Target, a polyketide cyclase from Pseudomonas taetrolens: MSTEQTASAETHDLIISRVLNASRAALWQAWSEPERLREWWCPKPWTTEVLAFDLQPGGAFHTLMSGPDGQTSDNPGSFLHVIPQSCLVVTSMLTAGWRPATPWLGFTAIITMTDEGTGCRYDVKVMHPDDATRERHEKMGFFEGWNCVIDQLEAFASKPR

Starting binder, an 89-residue minibinder: SNNERYQRAFRMMMGLPEGVKRSGSNYNPRRATTAEIVEFLKEYIKELKEKLAKGEYSSGEEEKEDKDDLELAEEALQHYQQKLQQEQQ

Folding the sequences together gives this model.
Amino acid sequence: MSTEQTASAETHDLIISRVLNASRAALWQAWSEPERLREWWCPKPWTTEVLAFDLQPGGAFHTLMSGPDGQTSDNPGSFLHVIPQSCLVVTSMLTAGWRPATPWLGFTAIITMTDEGTGCRYDVKVMHPDDATRERHEKMGFFEGWNCVIDQLEAFASKPR
Amino acid sequence: SNNERYQRAFRMMMGLPEGVKRSGSNYNPRRATTAEIVEFLKEYIKELKEKLAKGEYSSGEEEKEDKDDLELAEEALQHYQQKLQQEQQ
Repeated sequence: MSTEQTASAETHDLIISRVLNASRAALWQAWSEPERLREWWCPKPWTTEVLAFDLQPGGAFHTLMSGPDGQTSDNPGSFLHVIPQSCLVVTSMLTAGWRPATPWLGFTAIITMTDEGTGCRYDVKVMHPDDATRERHEKMGFFEGWNCVIDQLEAFASKPR
Repeated sequence: SNNERYQRAFRMMMGLPEGVKRSGSNYNPRRATTAEIVEFLKEYIKELKEKLAKGEYSSGEEEKEDKDDLELAEEALQHYQQKLQQEQQ
């Protein structure tokens, strides 16, 4: 199983590509059902509350993350593209109804799932408006945090339901 | 751990870095207002600048992490101050 990570100053992208030990359908279910998404979306011991979840282009994707010491992170955003079991595009730069936003951390993430062997190749490409924003995201711990979340997603999606 | 750096930066953005006492801020754990975030960042930046000025670090890596956090906190403060101004218009 190969893992590949790339940071690009020229395109302002952060990329993770992993083969997960879970079916494409199970990974999609973990993404597409908000009661499931809340179980893996942020690194433990942080927890996620899904405030709005409208899985269609232009629909709300709005989470509230809470830390063990009472910290919170309010993360409004939206879905841009939805192809079941195949592709999901989410952004922090637009909210429901294509409404422009000015987030602290502006990004658009393309997530793809492709059958590979008995598992699924899970690709994440996170695009930023400029290299300063990409660098900020990396300094914040993008690879550590997103890989932790992908580990949690894999563990969650590999269990029978 | 893979998420240790992310957890540190995540805590900074949430307004409660490790070691900051929550009871002294009247913090509402559901959602912080833009004004609450601004005030937290000002206090956090002050603490980081004081610690960096003392220079009493156990390693160069620990000092670099605080310098990175200071840079991130100052960028965040500028962002949220601008957002607060827009909300008041």

The binder's first helix lay against the target's Pro43, Trp46 and Met140, and its long loop reached the strand spanning Gly70 to Asp74. Its third helix faced the target's Trp104, Arg136, Lys139 and Met140.

All structures and effects here are unverified model predictions, not measurements. Each design changed the best binder so far, the incumbent, and its changes were kept only if it took over that role.

## Design 1: Gln7Met + Leu72Glu

The binder's Gln7 hydrogen-bonded to target Trp46, and Leu72 packed against target Arg136, Lys139 and Met140. With both changes, predicted affinity fell. No reliable pose emerged, but losing a hydrogen bond and placing a charge against methionine could each have hurt.

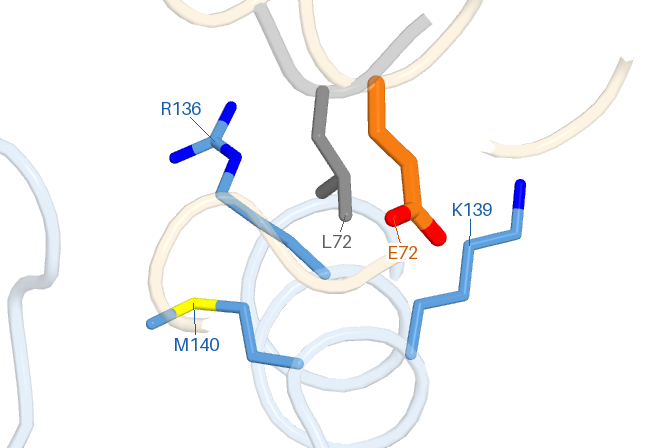
Leu72Glu near target Arg136, Lys139 and Met140, with the old side chain gray, the new one orange and target residues blue. These views use one predicted model apiece and draw its polar contacts as dashes; the description keeps to bonds found in a majority of the models.

## Design 2: Leu72Tyr + Ala76Glu

Beside Leu72 and its patch, the binder's Ala76 rested on target Trp104. Introduced together, the changes were a setback for predicted binding. The model could not place the binder confidently; either larger side chain may have crowded this face.

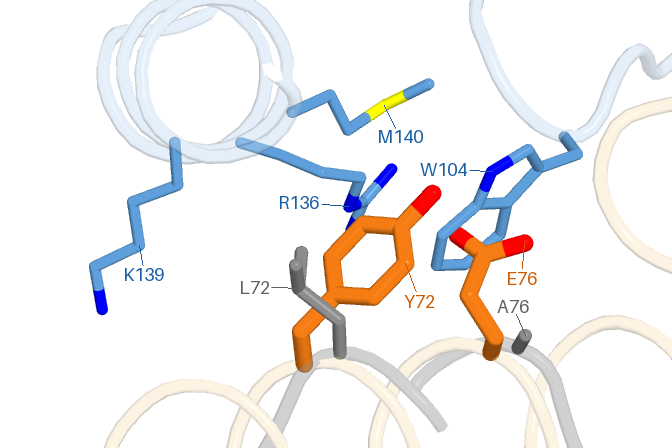
Leu72Tyr + Ala76Glu near target Trp104, Arg136, Lys139 and Met140.

## Design 3: Tyr27Leu + Asp68Gly

The binder's Tyr27 lay on target Gly70, and Asp68 grazed target Lys139. Basically, the pair left modelled binding where it was. Neither new residue held a contact, but binder Pro29 met target Ser66 and the backbone of binder Arg30 bonded to target Thr72, perhaps compensating.

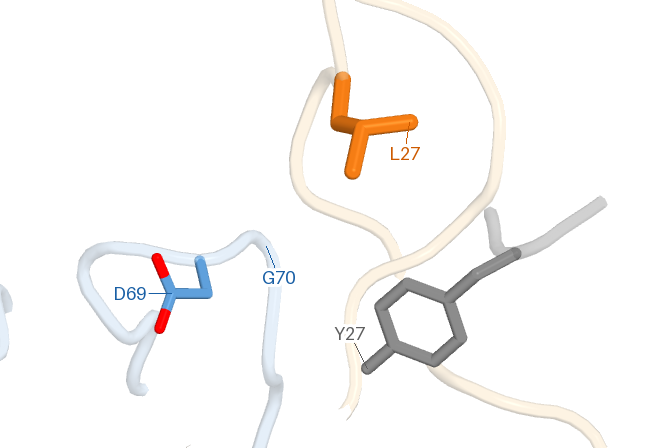
Tyr27Leu near target Asp69 and Gly70.

## Design 4: Arg31Lys

The binder's Arg31 formed a salt bridge with target Asp74. The binder bearing lysine was predicted to stick about as well as the incumbent. The bridge survived, suggesting that either positive side chain served.

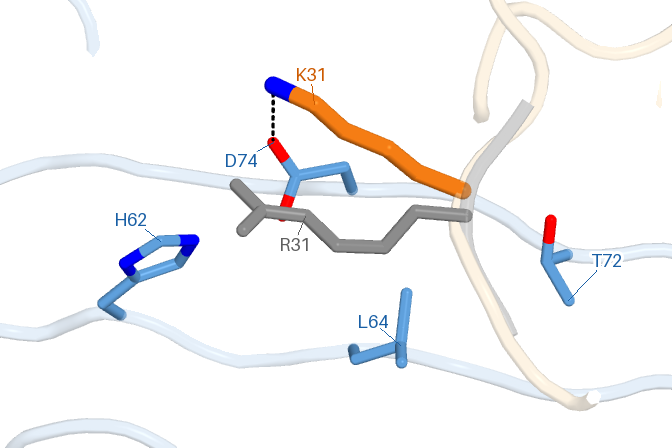
Arg31Lys near target His62, Leu64, Thr72 and Asp74.

## Design 5: Leu16Ser + His79Phe

The binder's Leu16 brushed target Gly70. His79 packed against target Pro103 and Trp104 and hydrogen-bonded to the backbone of Thr102 and Trp104. Introducing both changes increased predicted affinity, making this the incumbent.

Phe79 kept the packing without the hydrogen bonds, while Ser16 lightly touched target Gly70 to Thr72. A nonpolar ring may suit proline and tryptophan better, though neither change was tested alone.

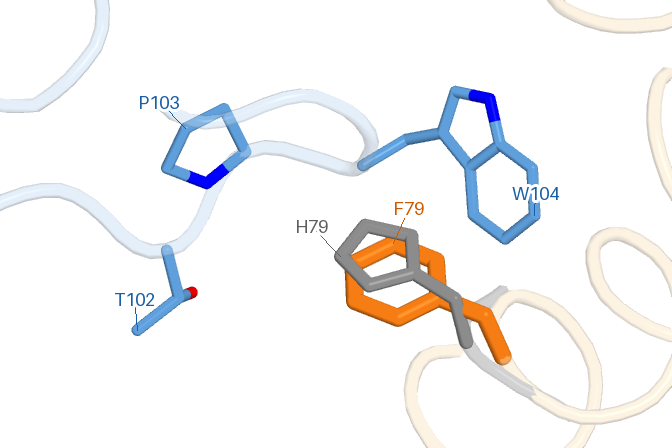
His79Phe near target Thr102, Pro103 and Trp104.

## Design 6: Arg31Lys

In the new incumbent, Arg31 touched target Leu64 as well as bridging to Asp74. With lysine there, expected affinity held steady. The Leu64 contact went and the bridge stayed, so charge again seemed to matter more than shape.

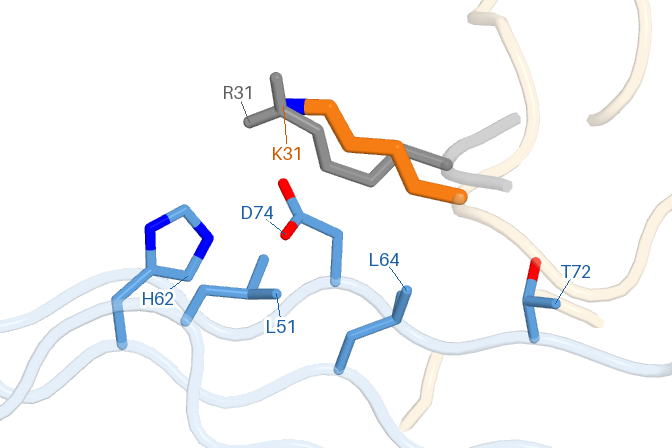
Arg31Lys near target Leu51, His62, Leu64, Thr72 and Asp74.

## Design 7: Arg11Tyr

The binder's Arg11 packed against target Gln71. Tyrosine was a neutral change for computed binding. It kept that contact and also reached target Trp46, but the extra packing apparently added little.

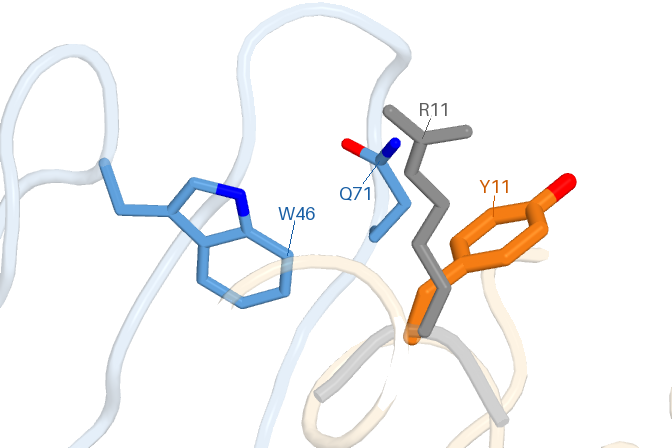
Arg11Tyr near target Trp46 and Gln71.

## Design 8: Glu18Pro + Leu72Val + Glu74Lys

The binder's Glu18 sat against the like-charged target Asp69, Leu72 lay on target Lys139 and Met140, and Glu74 had no stable partner. Together, the changes pushed predicted binding upward and gave a new incumbent.

The pose shifted: Pro18 grazed target Thr72, Val72 packed against target Arg136 and Met140, and Lys74 stayed free. Binder residues 7, 9 and 13 lost contacts. Relief of charge repulsion may have helped, and valine kept position 72 nonpolar and compact, unlike glutamate or tyrosine.

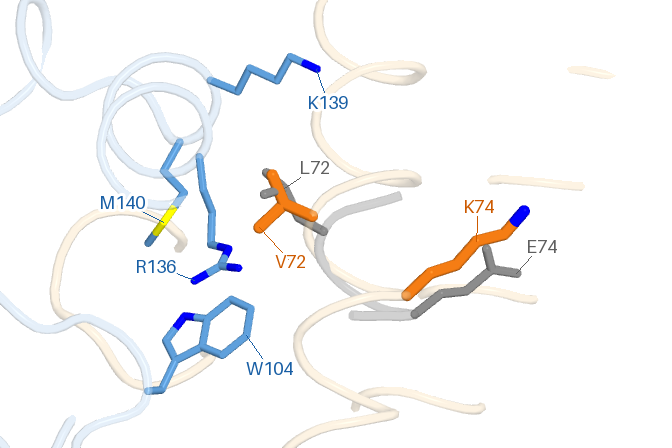
Leu72Val + Glu74Lys near target Trp104, Arg136, Lys139 and Met140.

## Design 9: Arg30Ile

The binder's Arg30 hydrogen-bonded through its backbone to target Thr72. The isoleucine variant was predicted to stick less well than the incumbent.

Ile30 only skimmed target Leu64 and Thr72. Binder Ala32 gained a backbone bond to Thr72, while binder Tyr27 left target Gly70. The arginine side chain may therefore have helped position the loop.

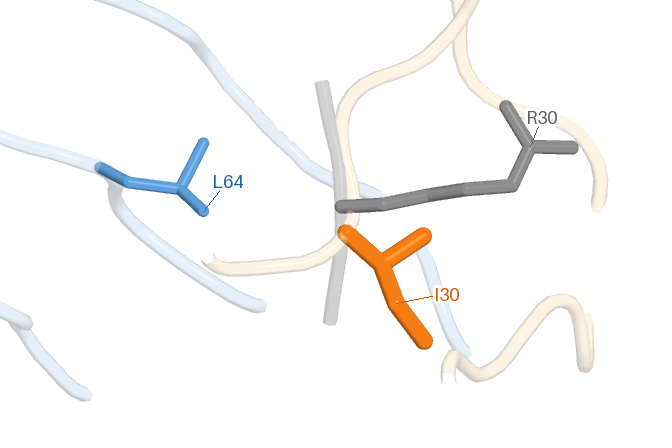
Arg30Ile near target Leu64.

## Design 10: Met12Tyr + Asp68Glu

The binder's Met12 packed against target Met140, and Asp68 against target Lys139. Introducing the pair decreased modelled affinity.

Glu68 stayed on Lys139, but Tyr12 found no lasting partner. The pose shifted, bringing the binder's N-terminus onto target Lys139, Glu144 and Cys148, which perhaps could not replace the lost methionine packing.

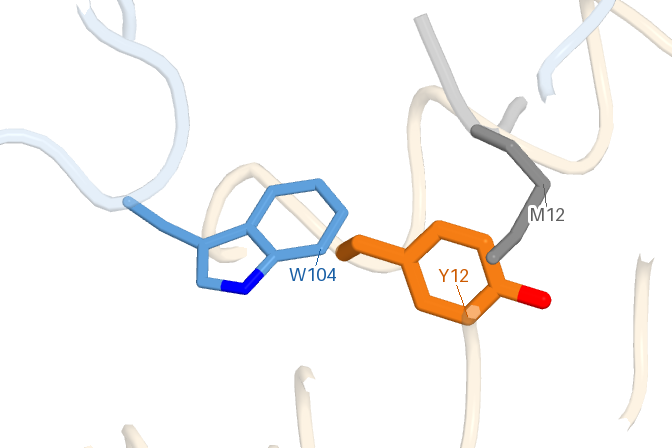
Met12Tyr near target Trp104.

## Design 11: Arg5Leu + Arg30Leu + Phe79Val

The binder's Arg5 had no stable contact, Arg30 made its backbone bond to target Thr72, and Phe79 covered target Pro103 and Trp104. With all three changes, predicted affinity fell sharply. No dependable pose remained. Losing Arg30, already costly alone, may have been compounded by losing the ring at 79.

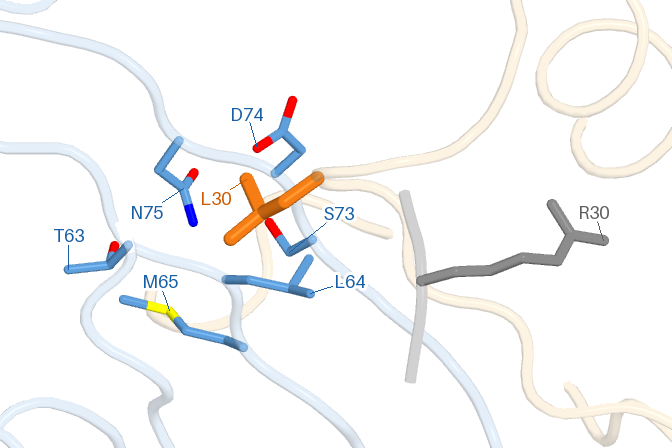
Arg30Leu near target Thr63 to Met65 and Ser73 to Asn75.

## Design 12: Asp68Thr + Tyr80Gln

The binder's Asp68 lay against target Lys139, and Tyr80 against target Trp104. The pair was a large setback for computed binding, and the pose was uncertain. Position 68 had tolerated glycine in an earlier binder, making the lost aromatic packing the likelier cause, though an unproven one.

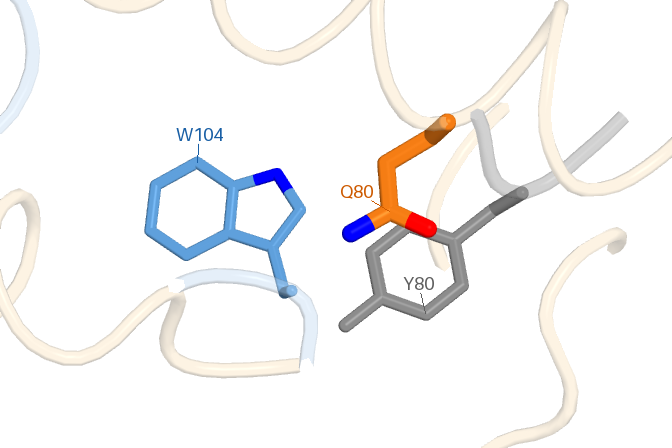
Tyr80Gln near target Trp104.

## Design 13: Arg30Gln + Phe79Tyr

The binder's Arg30 bonded to target Thr72, and Phe79 packed against target Pro103 and Trp104. These changes pushed predicted binding downward.

Tyr79 kept the packing and added a hydrogen bond to the target's Thr102 backbone. Gln30 lost its bond and binder Tyr27 left target Gly70, as with Arg30Ile, which pointed to position 30 as the probable cause.

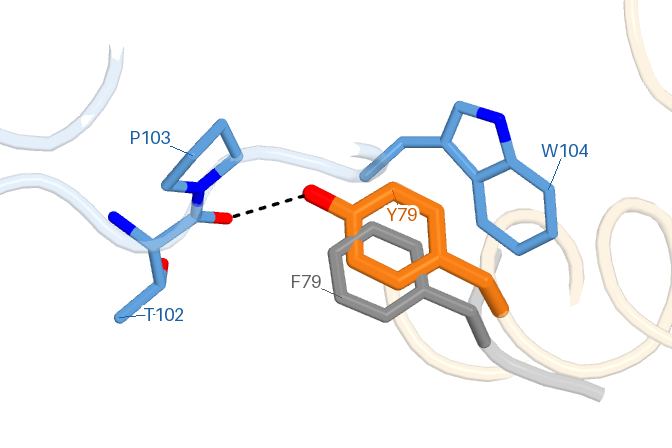
Phe79Tyr near target Thr102, Pro103 and Trp104.

## Design 14: Met13Asn

The binder's Met13 packed against target Phe142 and Gly145. The binder bearing asparagine was predicted to stick better than the incumbent and replaced it.

Asn13 only brushed target Leu105 and Met140. However, binder Met14 reached target Trp41, and the backbone of binder Ser16 bonded to target Ser73 and Asn75. Although binder Tyr27 and Phe79 each lost a contact, the smaller, polar residue probably let the loop settle along the target's strand.

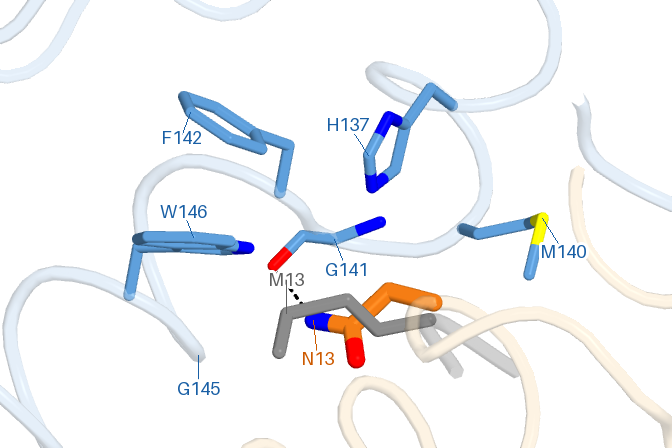
Met13Asn near target His137, Met140, Gly141, Phe142, Gly145 and Trp146.

## Design 15: Gln7Lys + Lys21Gln

The binder's Gln7 lay on target Pro45, and Lys21 grazed target Gly70. Introducing both changes increased expected affinity, producing a new incumbent.

Lys7 held no contact, whereas Gln21 made a backbone-to-backbone hydrogen bond with target Gly70 and another hydrogen bond to Thr72. Closer pairing with the strand was a plausible reason, though the changes were not separated.

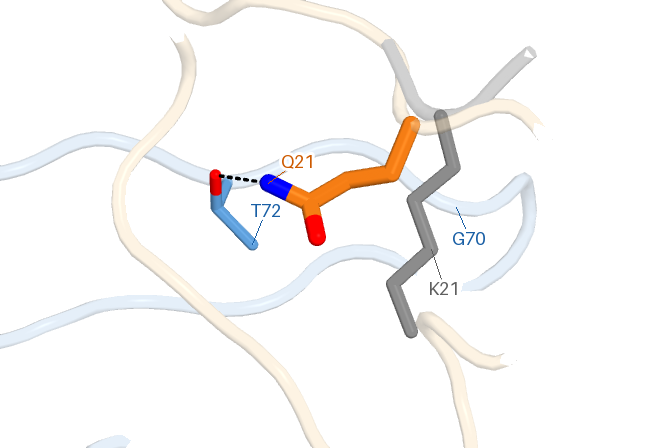
Lys21Gln near target Gly70 and Thr72.

## Design 16: Asn26Tyr + Glu71Gln

The binder's Asn26 had no regular partner, while Glu71 formed a salt bridge with target Lys139. With both changes, predicted affinity dropped steeply.

Neither new residue engaged the target, and binder Gly15 lost its backbone bond to target Asn75. Removing the salt bridge probably contributed, but Tyr26 may also have disturbed the loop.

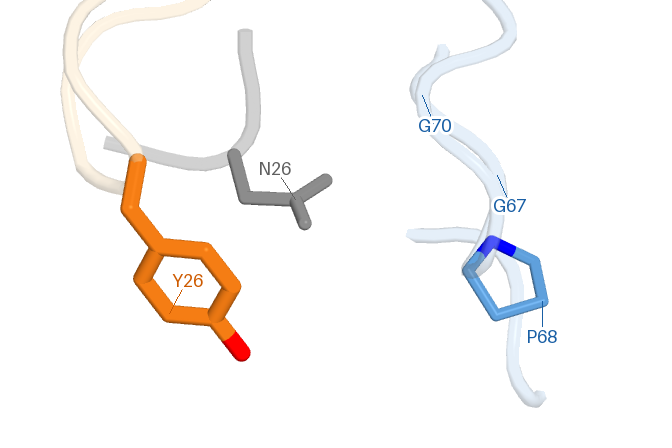
Asn26Tyr near target Gly67, Pro68 and Gly70.

## The resulting binder

Design 15 was best overall, with a confidently modelled interface and far better predicted binding than the start. It carried Gln7Lys + Met13Asn + Leu16Ser + Glu18Pro + Lys21Gln + Leu72Val + Glu74Lys + His79Phe.

Its sequence: SNNERYKRAFRMNMGSPPGVQRSGSNYNPRRATTAEIVEFLKEYIKELKEKLAKGEYSSGEEEKEDKDDLEVAKEALQFYQQKLQQEQQ

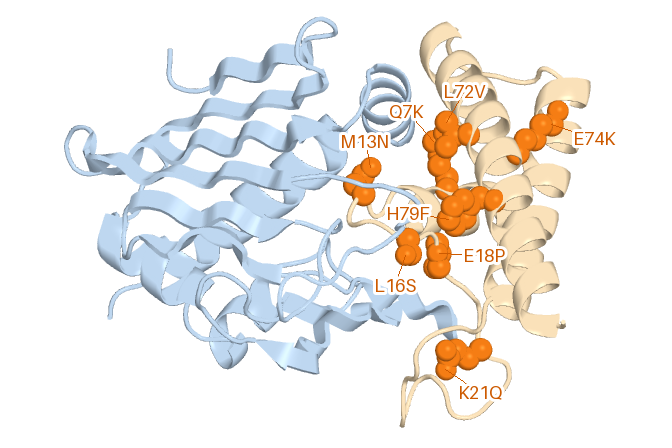
The final complex, with the target pale blue, the binder pale orange and side chains that differ from the start as orange spheres.

## What this target wants

On the binder's third helix, the predictions favored aromatic rings at 79 and 80 and alanine at 76 around target Trp104. They also favored a compact nonpolar residue at 72 against target Met140, with glutamates at 71 and 75 bridging to target Lys139 and Arg136. Most of this evidence came from combined changes, and position 75 was never varied.

In the loop, they favored hydrogen bonding along target Gly70 to Asn75, largely through the backbone of binder residues 15, 16, 19, 21, 30 and 32. The preferred side chains were asparagine at 13, glutamine at 21, arginine at 30 and either arginine or lysine at 31. Binder Phe10, Met12 and Met14 supplied nonpolar packing against target Met140, Trp46 and Trp41, respectively.

The predictions argued against replacing Arg30 and, less directly, against removing the rings at 79 or 80, neutralizing Glu71, putting charge or bulk at 72 or 76, or leaving an acid beside target Asp69.